Student: The target is a UbiC transcription regulator-associated domain-containing protein from Devosiaceae: MAADSEGWGMGLQFEVVDLRTDLICASEMVEGAASPEEAARRVLGIDVFRSGKRQDLVARVYWQRRGEPKNMVRLYSRPYFQ

The starting binder is a nanobody: QVQLVESGGGMVQPGGSLRLSCAASGFTFSSSVMSWVRRAPGKGPEWVSYITSFFNSKDYADSVKGRFTISRDNAKNTLYLQMNSLKPEDTALYYCARARPIGGPGIEPIWGQGTQVTVSS

Co-folded model of the target and the binder:
Amino acid sequence: MAADSEGWGMGLQFEVVDLRTDLICASEMVEGAASPEEAARRVLGIDVFRSGKRQDLVARVYWQRRGEPKNMVRLYSRPYFQ
Amino acid sequence: QVQLVESGGGMVQPGGSLRLSCAASGFTFSSSVMSWVRRAPGKGPEWVSYITSFFNSKDYADSVKGRFTISRDNAKNTLYLQMNSLKPEDTALYYCARARPIGGPGIEPIWGQGTQVTVSS
Repeated sequence: MAADSEGWGMGLQFEVVDLRTDLICASEMVEGAASPEEAARRVLGIDVFRSGKRQDLVARVYWQRRGEPKNMVRLYSRPYFQ
Repeated sequence: QVQLVESGGGMVQPGGSLRLSCAASGFTFSSSVMSWVRRAPGKGPEWVSYITSFFNSKDYADSVKGRFTISRDNAKNTLYLQMNSLKPEDTALYYCARARPIGGPGIEPIWGQGTQVTVSS
């Protein structure tokens, strides 16, 4: 099959990389989430936050709207208090 | 049968370059997140880099950022690691690995046999 087949979906596609695994990251595509946090929640099964300490880093989430630059956020298992 | 075969290792002087290859078969390479991991003498394994399948997004260990570049050629089912400005600390057995799918079959990661990189004067 052609590697460049297009999807028909209207929602964003999120590529969630689970960083909790030891040496080899696991990943999953999520469609239709309203946000990268929602996408990560679906994959990881935990609440996640946009800021945190390095030791609490649990995911990177990538997405790209058509015609726009690729996005990435880091997500943490515990919020950062100032 | 799932198979990963690393190649391209060798001996090189500090400051030199090497390009590692990983030939994949037995699975859908184009939809798999792929990683490089290394094991230096007397140390445990260390993650080096990954490349994602959908967006081709890349990340690197701090120790190799700016010097190593991961890439893939889905038409050839091959993963690459370009290593520039090599240091003696980069001496290790380098493995290519396929990430296991979250919640899918194949619980364990799949590893190759490794290719040796030796950086010394």

How does it sit on the target?

Tutor: All structures and outcomes here are computed predictions, not measurements. Numbering runs sequentially along each chain, without an antibody scheme. The binder's CDR2 lies against strands bearing target Glu15, Arg60 and Tyr62. Framework residues Val37, Pro45, Trp47 and Trp111 surround Leu23 in a target loop, while CDR3 meets target Ile24, Ala26, Ser27 and Val43. This design is the current lead, and each mutant builds on whichever design leads at the time.

Student: What if binder Tyr50 goes to Leu and Ser53 to Asn?

Tutor: Tyr50 touches target Val17 and Cys25 and hydrogen-bonds to Tyr62, while Ser53's backbone bonds to target Glu15. The pair is predicted to be very harmful. No reliable pose emerges, so blaming the lost ring is only a guess.

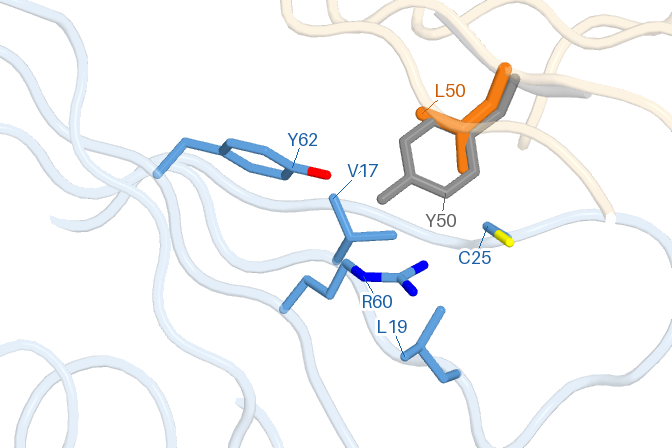
Tyr50 to Leu, with the old side chain gray, the new one orange, and target residues including Val17 and Tyr62 blue. Throughout, dashed lines are the polar contacts of just the one model drawn; a bond that most other predictions lack is treated as absent in the text.

Student: And Tyr50 to Gly with Ser57 to Val?

Tutor: Like Tyr50, Ser57 touches target Tyr62, and it hydrogen-bonds to target Lys70. This too is predicted to be very harmful. The binder cannot be placed with confidence, perhaps because glycine leaves a hollow where the ring sat.

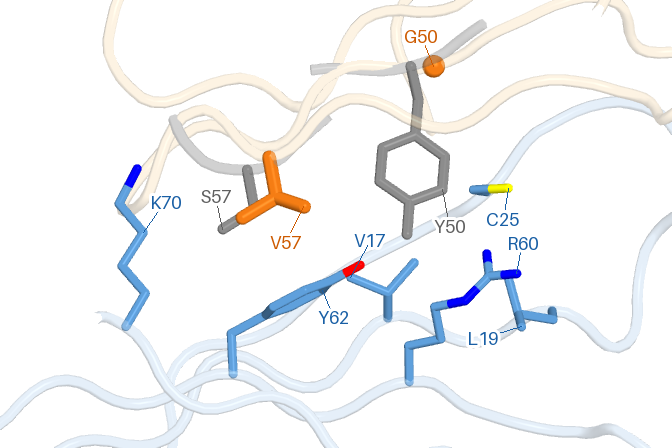
Tyr50 to Gly and Ser57 to Val, near target Val17, Tyr62 and Lys70.

Student: What about Asp59 to Trp and Ile102 to Arg?

Tutor: Asp59 forms a salt bridge with target Arg60, and Ile102 rests against target Ala26, Ser27 and Val43. The changes are predicted to be harmless but bring no gain, so the lead stays. Trp59 lies against target Arg60, Met72 and Arg74, and Arg102 bonds to target Val43's backbone, possibly making up for the lost bridge.

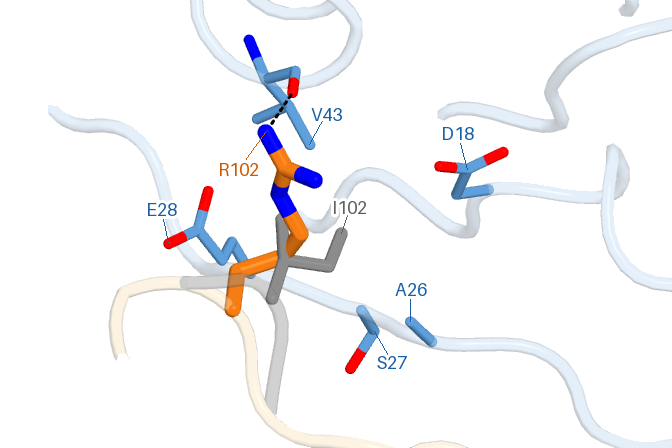
Ile102 to Arg, near target Ala26, Glu28 and Val43.

Student: How do Ser35 to Thr and Phe55 to Trp fare?

Tutor: Ser35 grazes target Ile24 and Cys25. Phe55 nestles among target Glu15, Tyr62, Trp63, Gln64 and Lys70. The mutant is predicted to be harmful. Thr35 remains marginal, and Trp55 loses target Gln64, suggesting that the larger ring may fit less well.

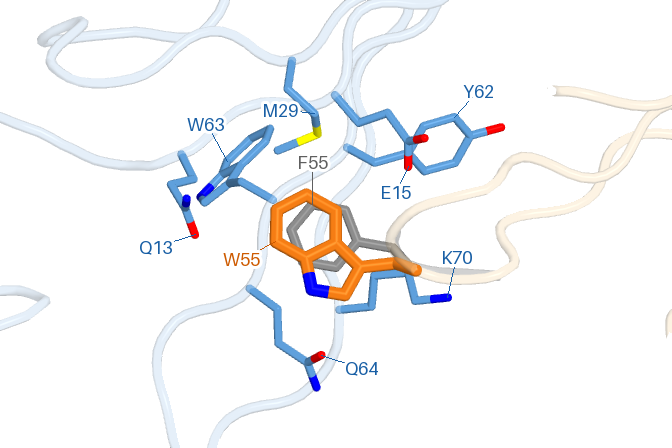
Phe55 to Trp, among target Glu15, Tyr62, Gln64 and Lys70.

Student: Suppose Ser57 goes to Ala and Ile102 to Thr.

Tutor: Ser57 bonds to target Lys70, and Ile102 covers the patch around target Ser27. Replacing them is predicted to be harmless, leaving the lead in place. Ala57 keeps only its contact with target Tyr62, while Thr102 bonds to target Ser27's backbone. The binder serine's hydrogen bond seems dispensable.

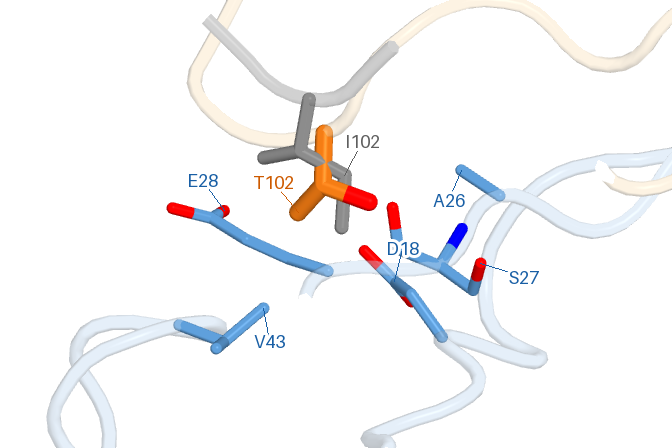
Ile102 to Thr, beside target Ala26, Ser27 and Val43.

Student: What happens with Val33 to Asn and Tyr50 to Phe?

Tutor: Val33, in CDR1, brushes target Ser27, and Tyr50 bonds to target Tyr62. The combination is predicted to be harmful and gives no dependable pose. The missing hydroxyl may matter, but Asn33 could also be responsible.

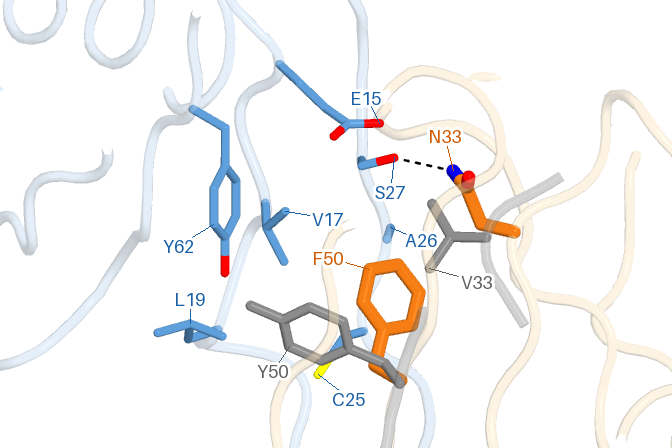
Tyr50 to Phe and Val33 to Asn, near target Val17, Ser27 and Tyr62.

Student: What of Pro101 to Lys and Pro109 to Val, in CDR3?

Tutor: Pro101 has no lasting contact, and Pro109 touches target Ile24. Together the changes are predicted to be helpful, and this becomes the current lead. Lys101 forms a salt bridge with target Asp18, and Val109 keeps target Ile24. Binder Ile107 gains target Thr21 as binder Ile102 loses its contacts, so removing the prolines may let the loop settle differently.

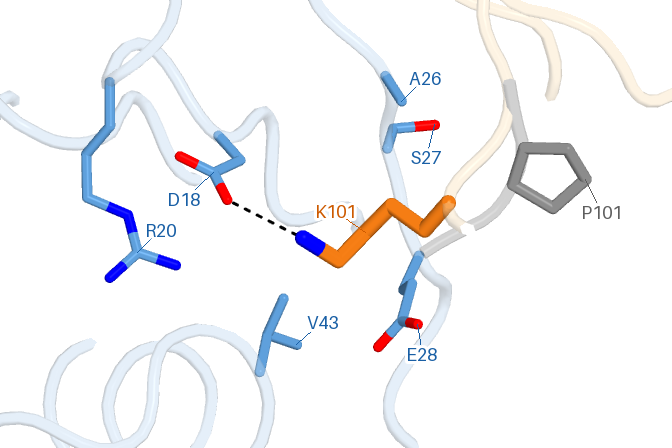
Pro101 to Lys, near target Asp18, Arg20 and Ala26.

Student: And Ser57 to Ala with Lys58 to Thr?

Tutor: Ser57 meets target Tyr62 and Lys70, while Lys58 has no regular partner. This is predicted to be helpful, and both changes join the lead. Ala57 rests on target Tyr62, which Thr58 just grazes. The contacts don't explain the gain.

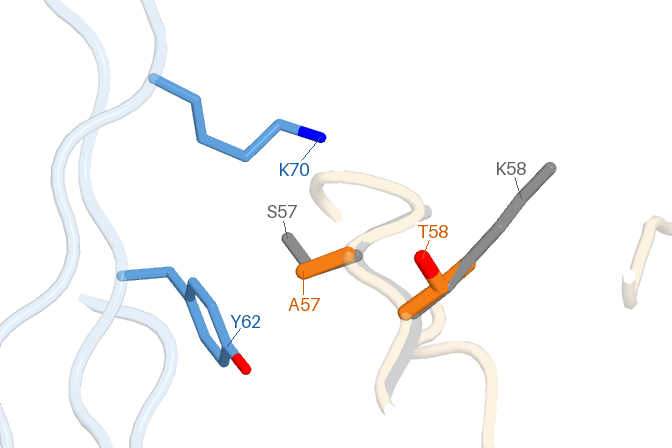
Ser57 to Ala and Lys58 to Thr, beside target Tyr62 and Lys70.

Student: How about Phe54 to Gly and Lys101 to Arg?

Tutor: Phe54 lies over target Gln13, Glu15 and Met29, and Lys101 pairs with target Asp18. The mutant is predicted to be harmless, and the lead stands. Gly54 keeps the backbone bond to target Glu15, while Arg101 adds a bridge to target Glu28, perhaps offsetting the lost ring.

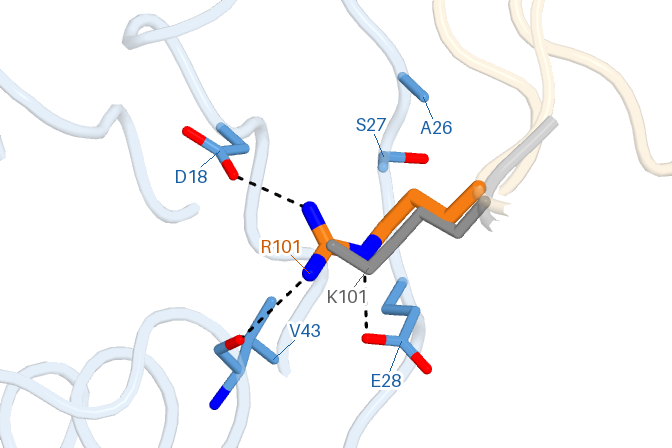
Lys101 to Arg, near target Asp18, Glu28 and Val43.

Student: What if Val33 goes to Thr and Lys101 back to Pro?

Tutor: Val33 now touches target Ala26 and Ser27, and Lys101 bridges to target Asp18. The net effect is predicted to be neutral, so neither change is kept. Thr33 hydrogen-bonds to target Ser27, and Pro101 meets target Ala26. Either the bridge matters little or the new contacts compensate.

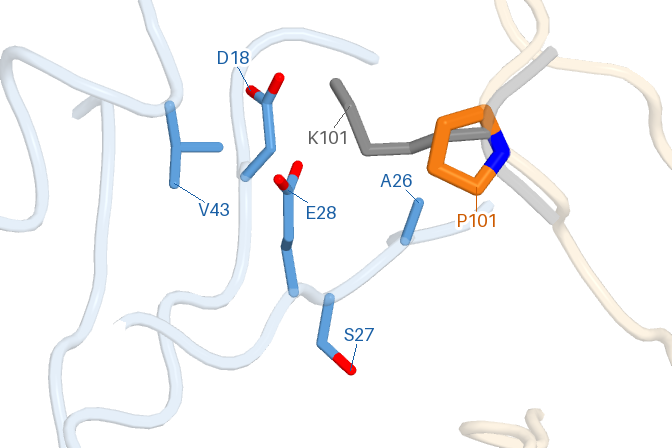
Lys101 to Pro, near target Asp18 and Ala26.

Student: And Val33 to Asp with Pro105 to Arg?

Tutor: Val33 sits against target Ala26 and Ser27, while Pro105 makes no consistent contact. Predicted to be helpful, this mutant becomes the current lead. Asp33 hydrogen-bonds to both the backbone and side chain of target Ser27, and Arg105 lies along target Arg20. These contacts apparently outweigh repulsion from the like charges of target Glu15 and Arg20.

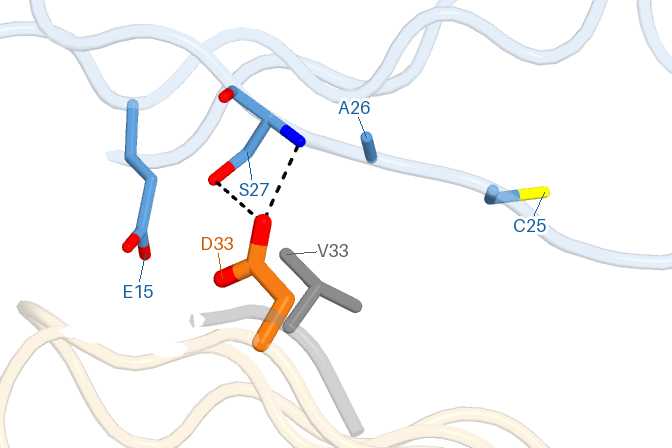
Val33 to Asp, beside target Glu15, Ala26 and Ser27.

Student: What do Ser53 to Asn and Ile107 to Phe do?

Tutor: Ser53 now only skims target Glu15, and Ile107 touches target Thr21 and Ala26. They are predicted to be harmful changes. Asn53 stays peripheral and Phe107 keeps the same partners, so the cause is unclear.

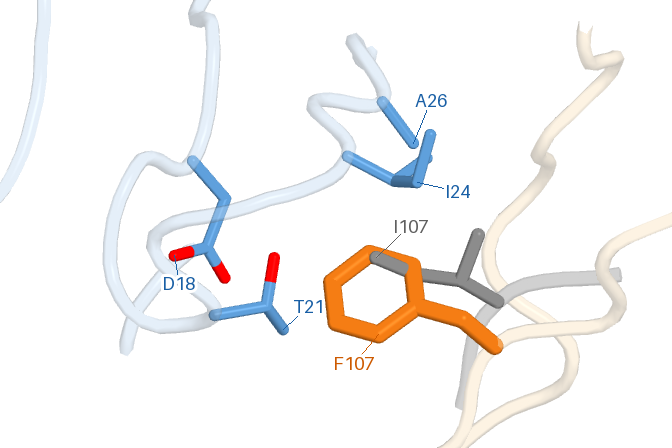
Ile107 to Phe, near target Thr21 and Ala26.

Student: Consider Ala57 to Gln and Arg105 to Tyr.

Tutor: Ala57 touches target Tyr62, and Arg105 target Arg20. Swapping both is predicted to be very harmful. Gln57 keeps its partner, but Tyr105 finds none, and binder Phe55 stops packing against target Lys70. Crowding in CDR2 and the lost arginine contact could both contribute.

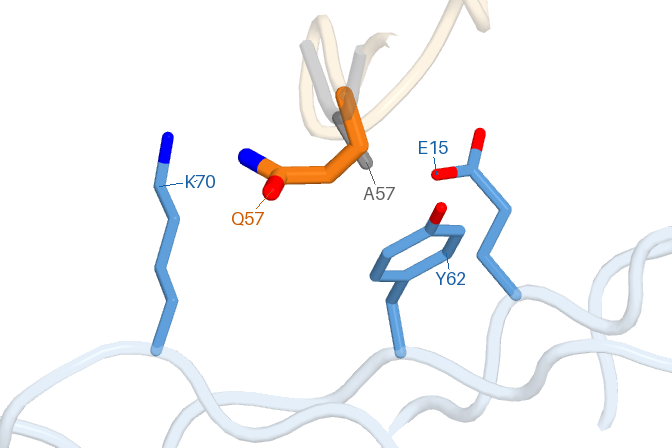
Ala57 to Gln, near target Glu15, Tyr62 and Lys70.

Student: What about Thr52 to Asn and Phe54 to Val?

Tutor: Both bond to target Glu15, Phe54 through its backbone. The result is predicted to be strongly harmful. Asn52 still bonds there, but the backbone bonds from binder positions 54 and 55 to that glutamate disappear, as does Tyr50's bond to target Tyr62. CDR2 probably shifts out of alignment.

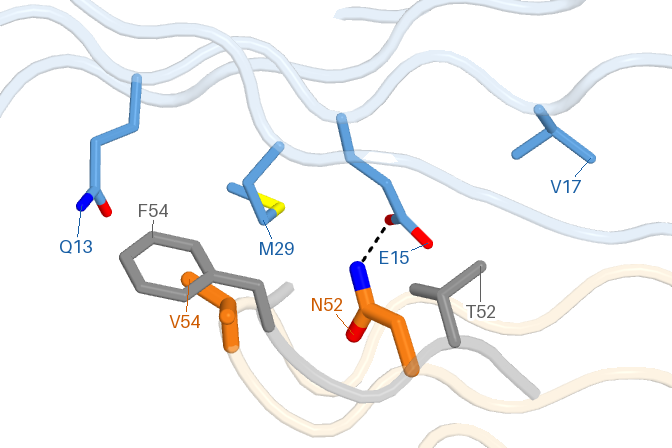
Phe54 to Val and Thr52 to Asn, near target Gln13, Glu15 and Met29.

Student: And Phe55 to Asn with Asp59 to Tyr?

Tutor: Phe55 fills the site between target Glu15, Tyr62 and Lys70, and Asp59 pairs with target Arg60. This is predicted to be very harmful, with no trustworthy pose. Since a mutant with Trp59 is tolerated, losing Phe55 is the likelier cause.

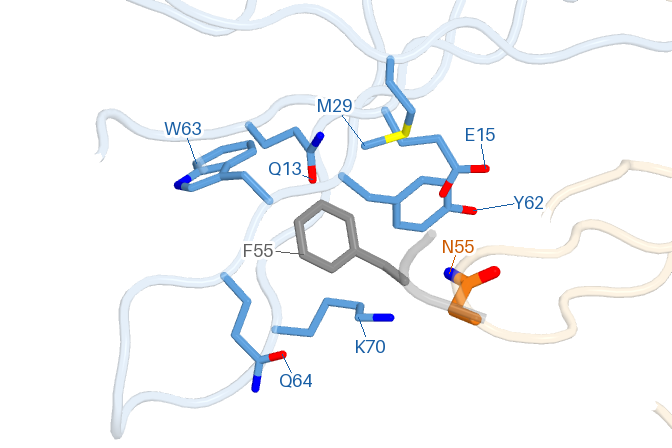
Phe55 to Asn, among target Glu15, Tyr62, Trp63 and Lys70.

Student: How do Ala57 to Leu and Asp59 to Gln fare?

Tutor: Ala57 rests on target Tyr62, near Asp59's bridge to target Arg60. The pair is predicted to be severely harmful. Leu57 reaches target Lys70, and Gln59 touches target Arg60 without a bridge. Binder Tyr50 loses its bond to target Tyr62, and binder Asp62 its bridge to target Arg54. Bulk at 57 may push the surfaces apart.

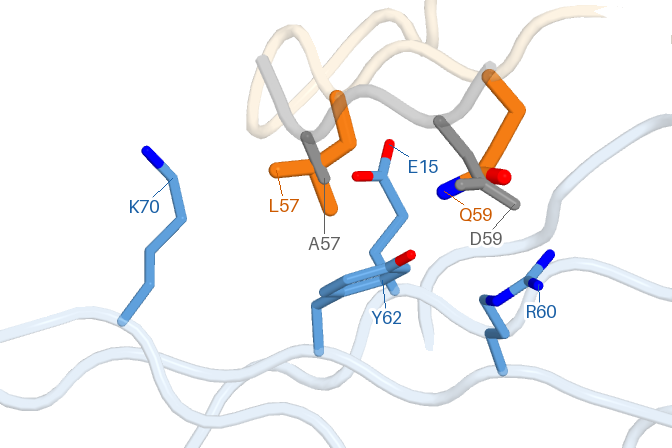
Ala57 to Leu and Asp59 to Gln, near target Arg60, Tyr62 and Lys70.

Student: Suppose Thr52 goes to Tyr and Phe55 to Tyr.

Tutor: Both old residues touch and bond to target Glu15. The mutant is predicted to be very harmful. Tyr55 keeps the old contacts, but Tyr52 leaves the glutamate for target Val17, Cys25 and Tyr62, apparently displacing binder Tyr50 toward target Leu23 and Ile24.

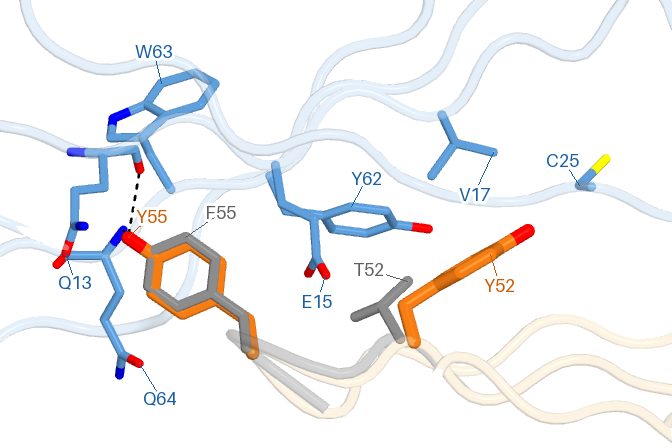
Phe55 to Tyr and Thr52 to Tyr, near target Glu15, Val17 and Tyr62.

Student: What of Ala97 to Trp and Ala99 to Leu?

Tutor: These CDR3 alanines lie by target Ile24 and Ala26, respectively. Enlarging them is predicted to be highly harmful. Trp97 reaches target Leu23, and Leu99 spans target Ile24 to Ala26, but binder Val37 loses target Leu23 and Ile24. The bulk probably lifts that loop from the framework.

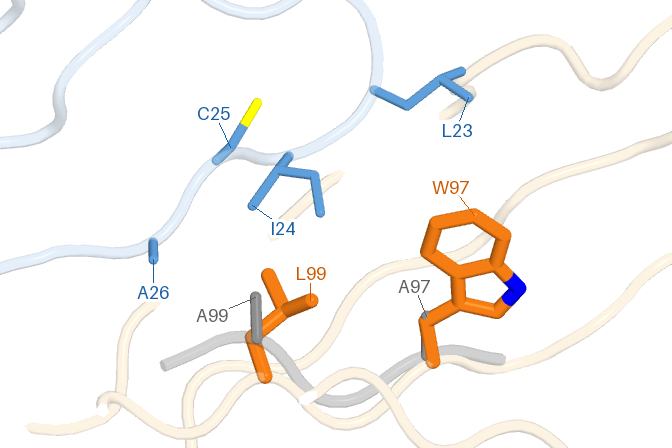
Ala99 to Leu and Ala97 to Trp, beside target Leu23, Ile24, Cys25 and Ala26.

Student: And Phe54 to Tyr with Asn56 to Asp?

Tutor: Phe54 covers target Gln13 and Met29, and Asn56's backbone bonds to target Lys70. The changes are predicted to be harmless, without displacing the lead. Tyr54 adds a hydrogen bond to target Gln13, and both positions keep their backbone bonds, which may explain the tolerance.

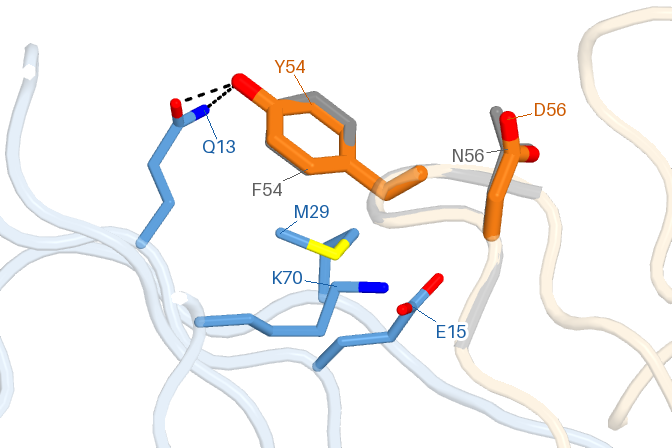
Phe54 to Tyr and Asn56 to Asp, near target Gln13, Met29 and Lys70.

Student: Which design ranks highest overall?

Tutor: The current lead, which is predicted to be far better than the start. It carries Val33 to Asp, Ser57 to Ala, Lys58 to Thr, Pro101 to Lys, Pro105 to Arg and Pro109 to Val.

Its sequence is: QVQLVESGGGMVQPGGSLRLSCAASGFTFSSSDMSWVRRAPGKGPEWVSYITSFFNATDYADSVKGRFTISRDNAKNTLYLQMNSLKPEDTALYYCARARKIGGRGIEVIWGQGTQVTVSS

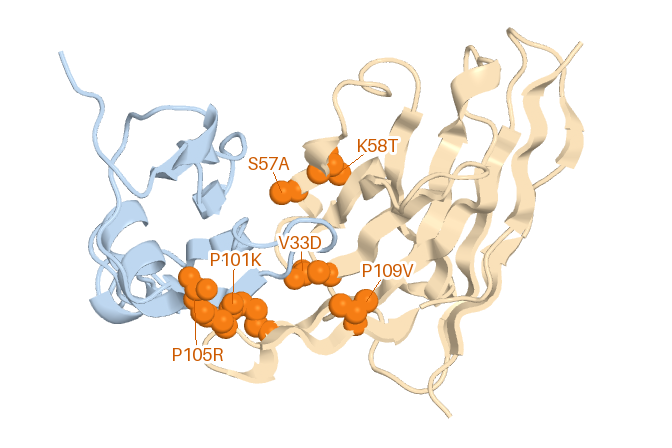
The final complex, with the target pale blue, the binder pale orange, and side chains that differ from the start as orange spheres.

Student: So what does this target want from a binder?

Tutor: The predictions favor a closely fitted CDR2: Tyr50 against target Val17 and Tyr62, Thr52 and the nearby backbone bonding to target Glu15, Phe55 filling its site, and a small residue at 57. Target Leu23 and Ile24 want a hydrophobic cradle from binder Val37, Pro45, Trp47, Val109 and Trp111.

Around that core, they favor a hydrogen-bonding Asp33 at target Ser27, a positive residue at 101 near target Asp18, and Arg105 along target Arg20, though paired changes leave individual credit uncertain. Binder positions 54, 59, 101 and 102 accept some variety. The predictions argue against replacing Tyr50, Thr52 or Phe55, or adding bulk at 57 or at 97 and 99 together, even where that creates new contacts.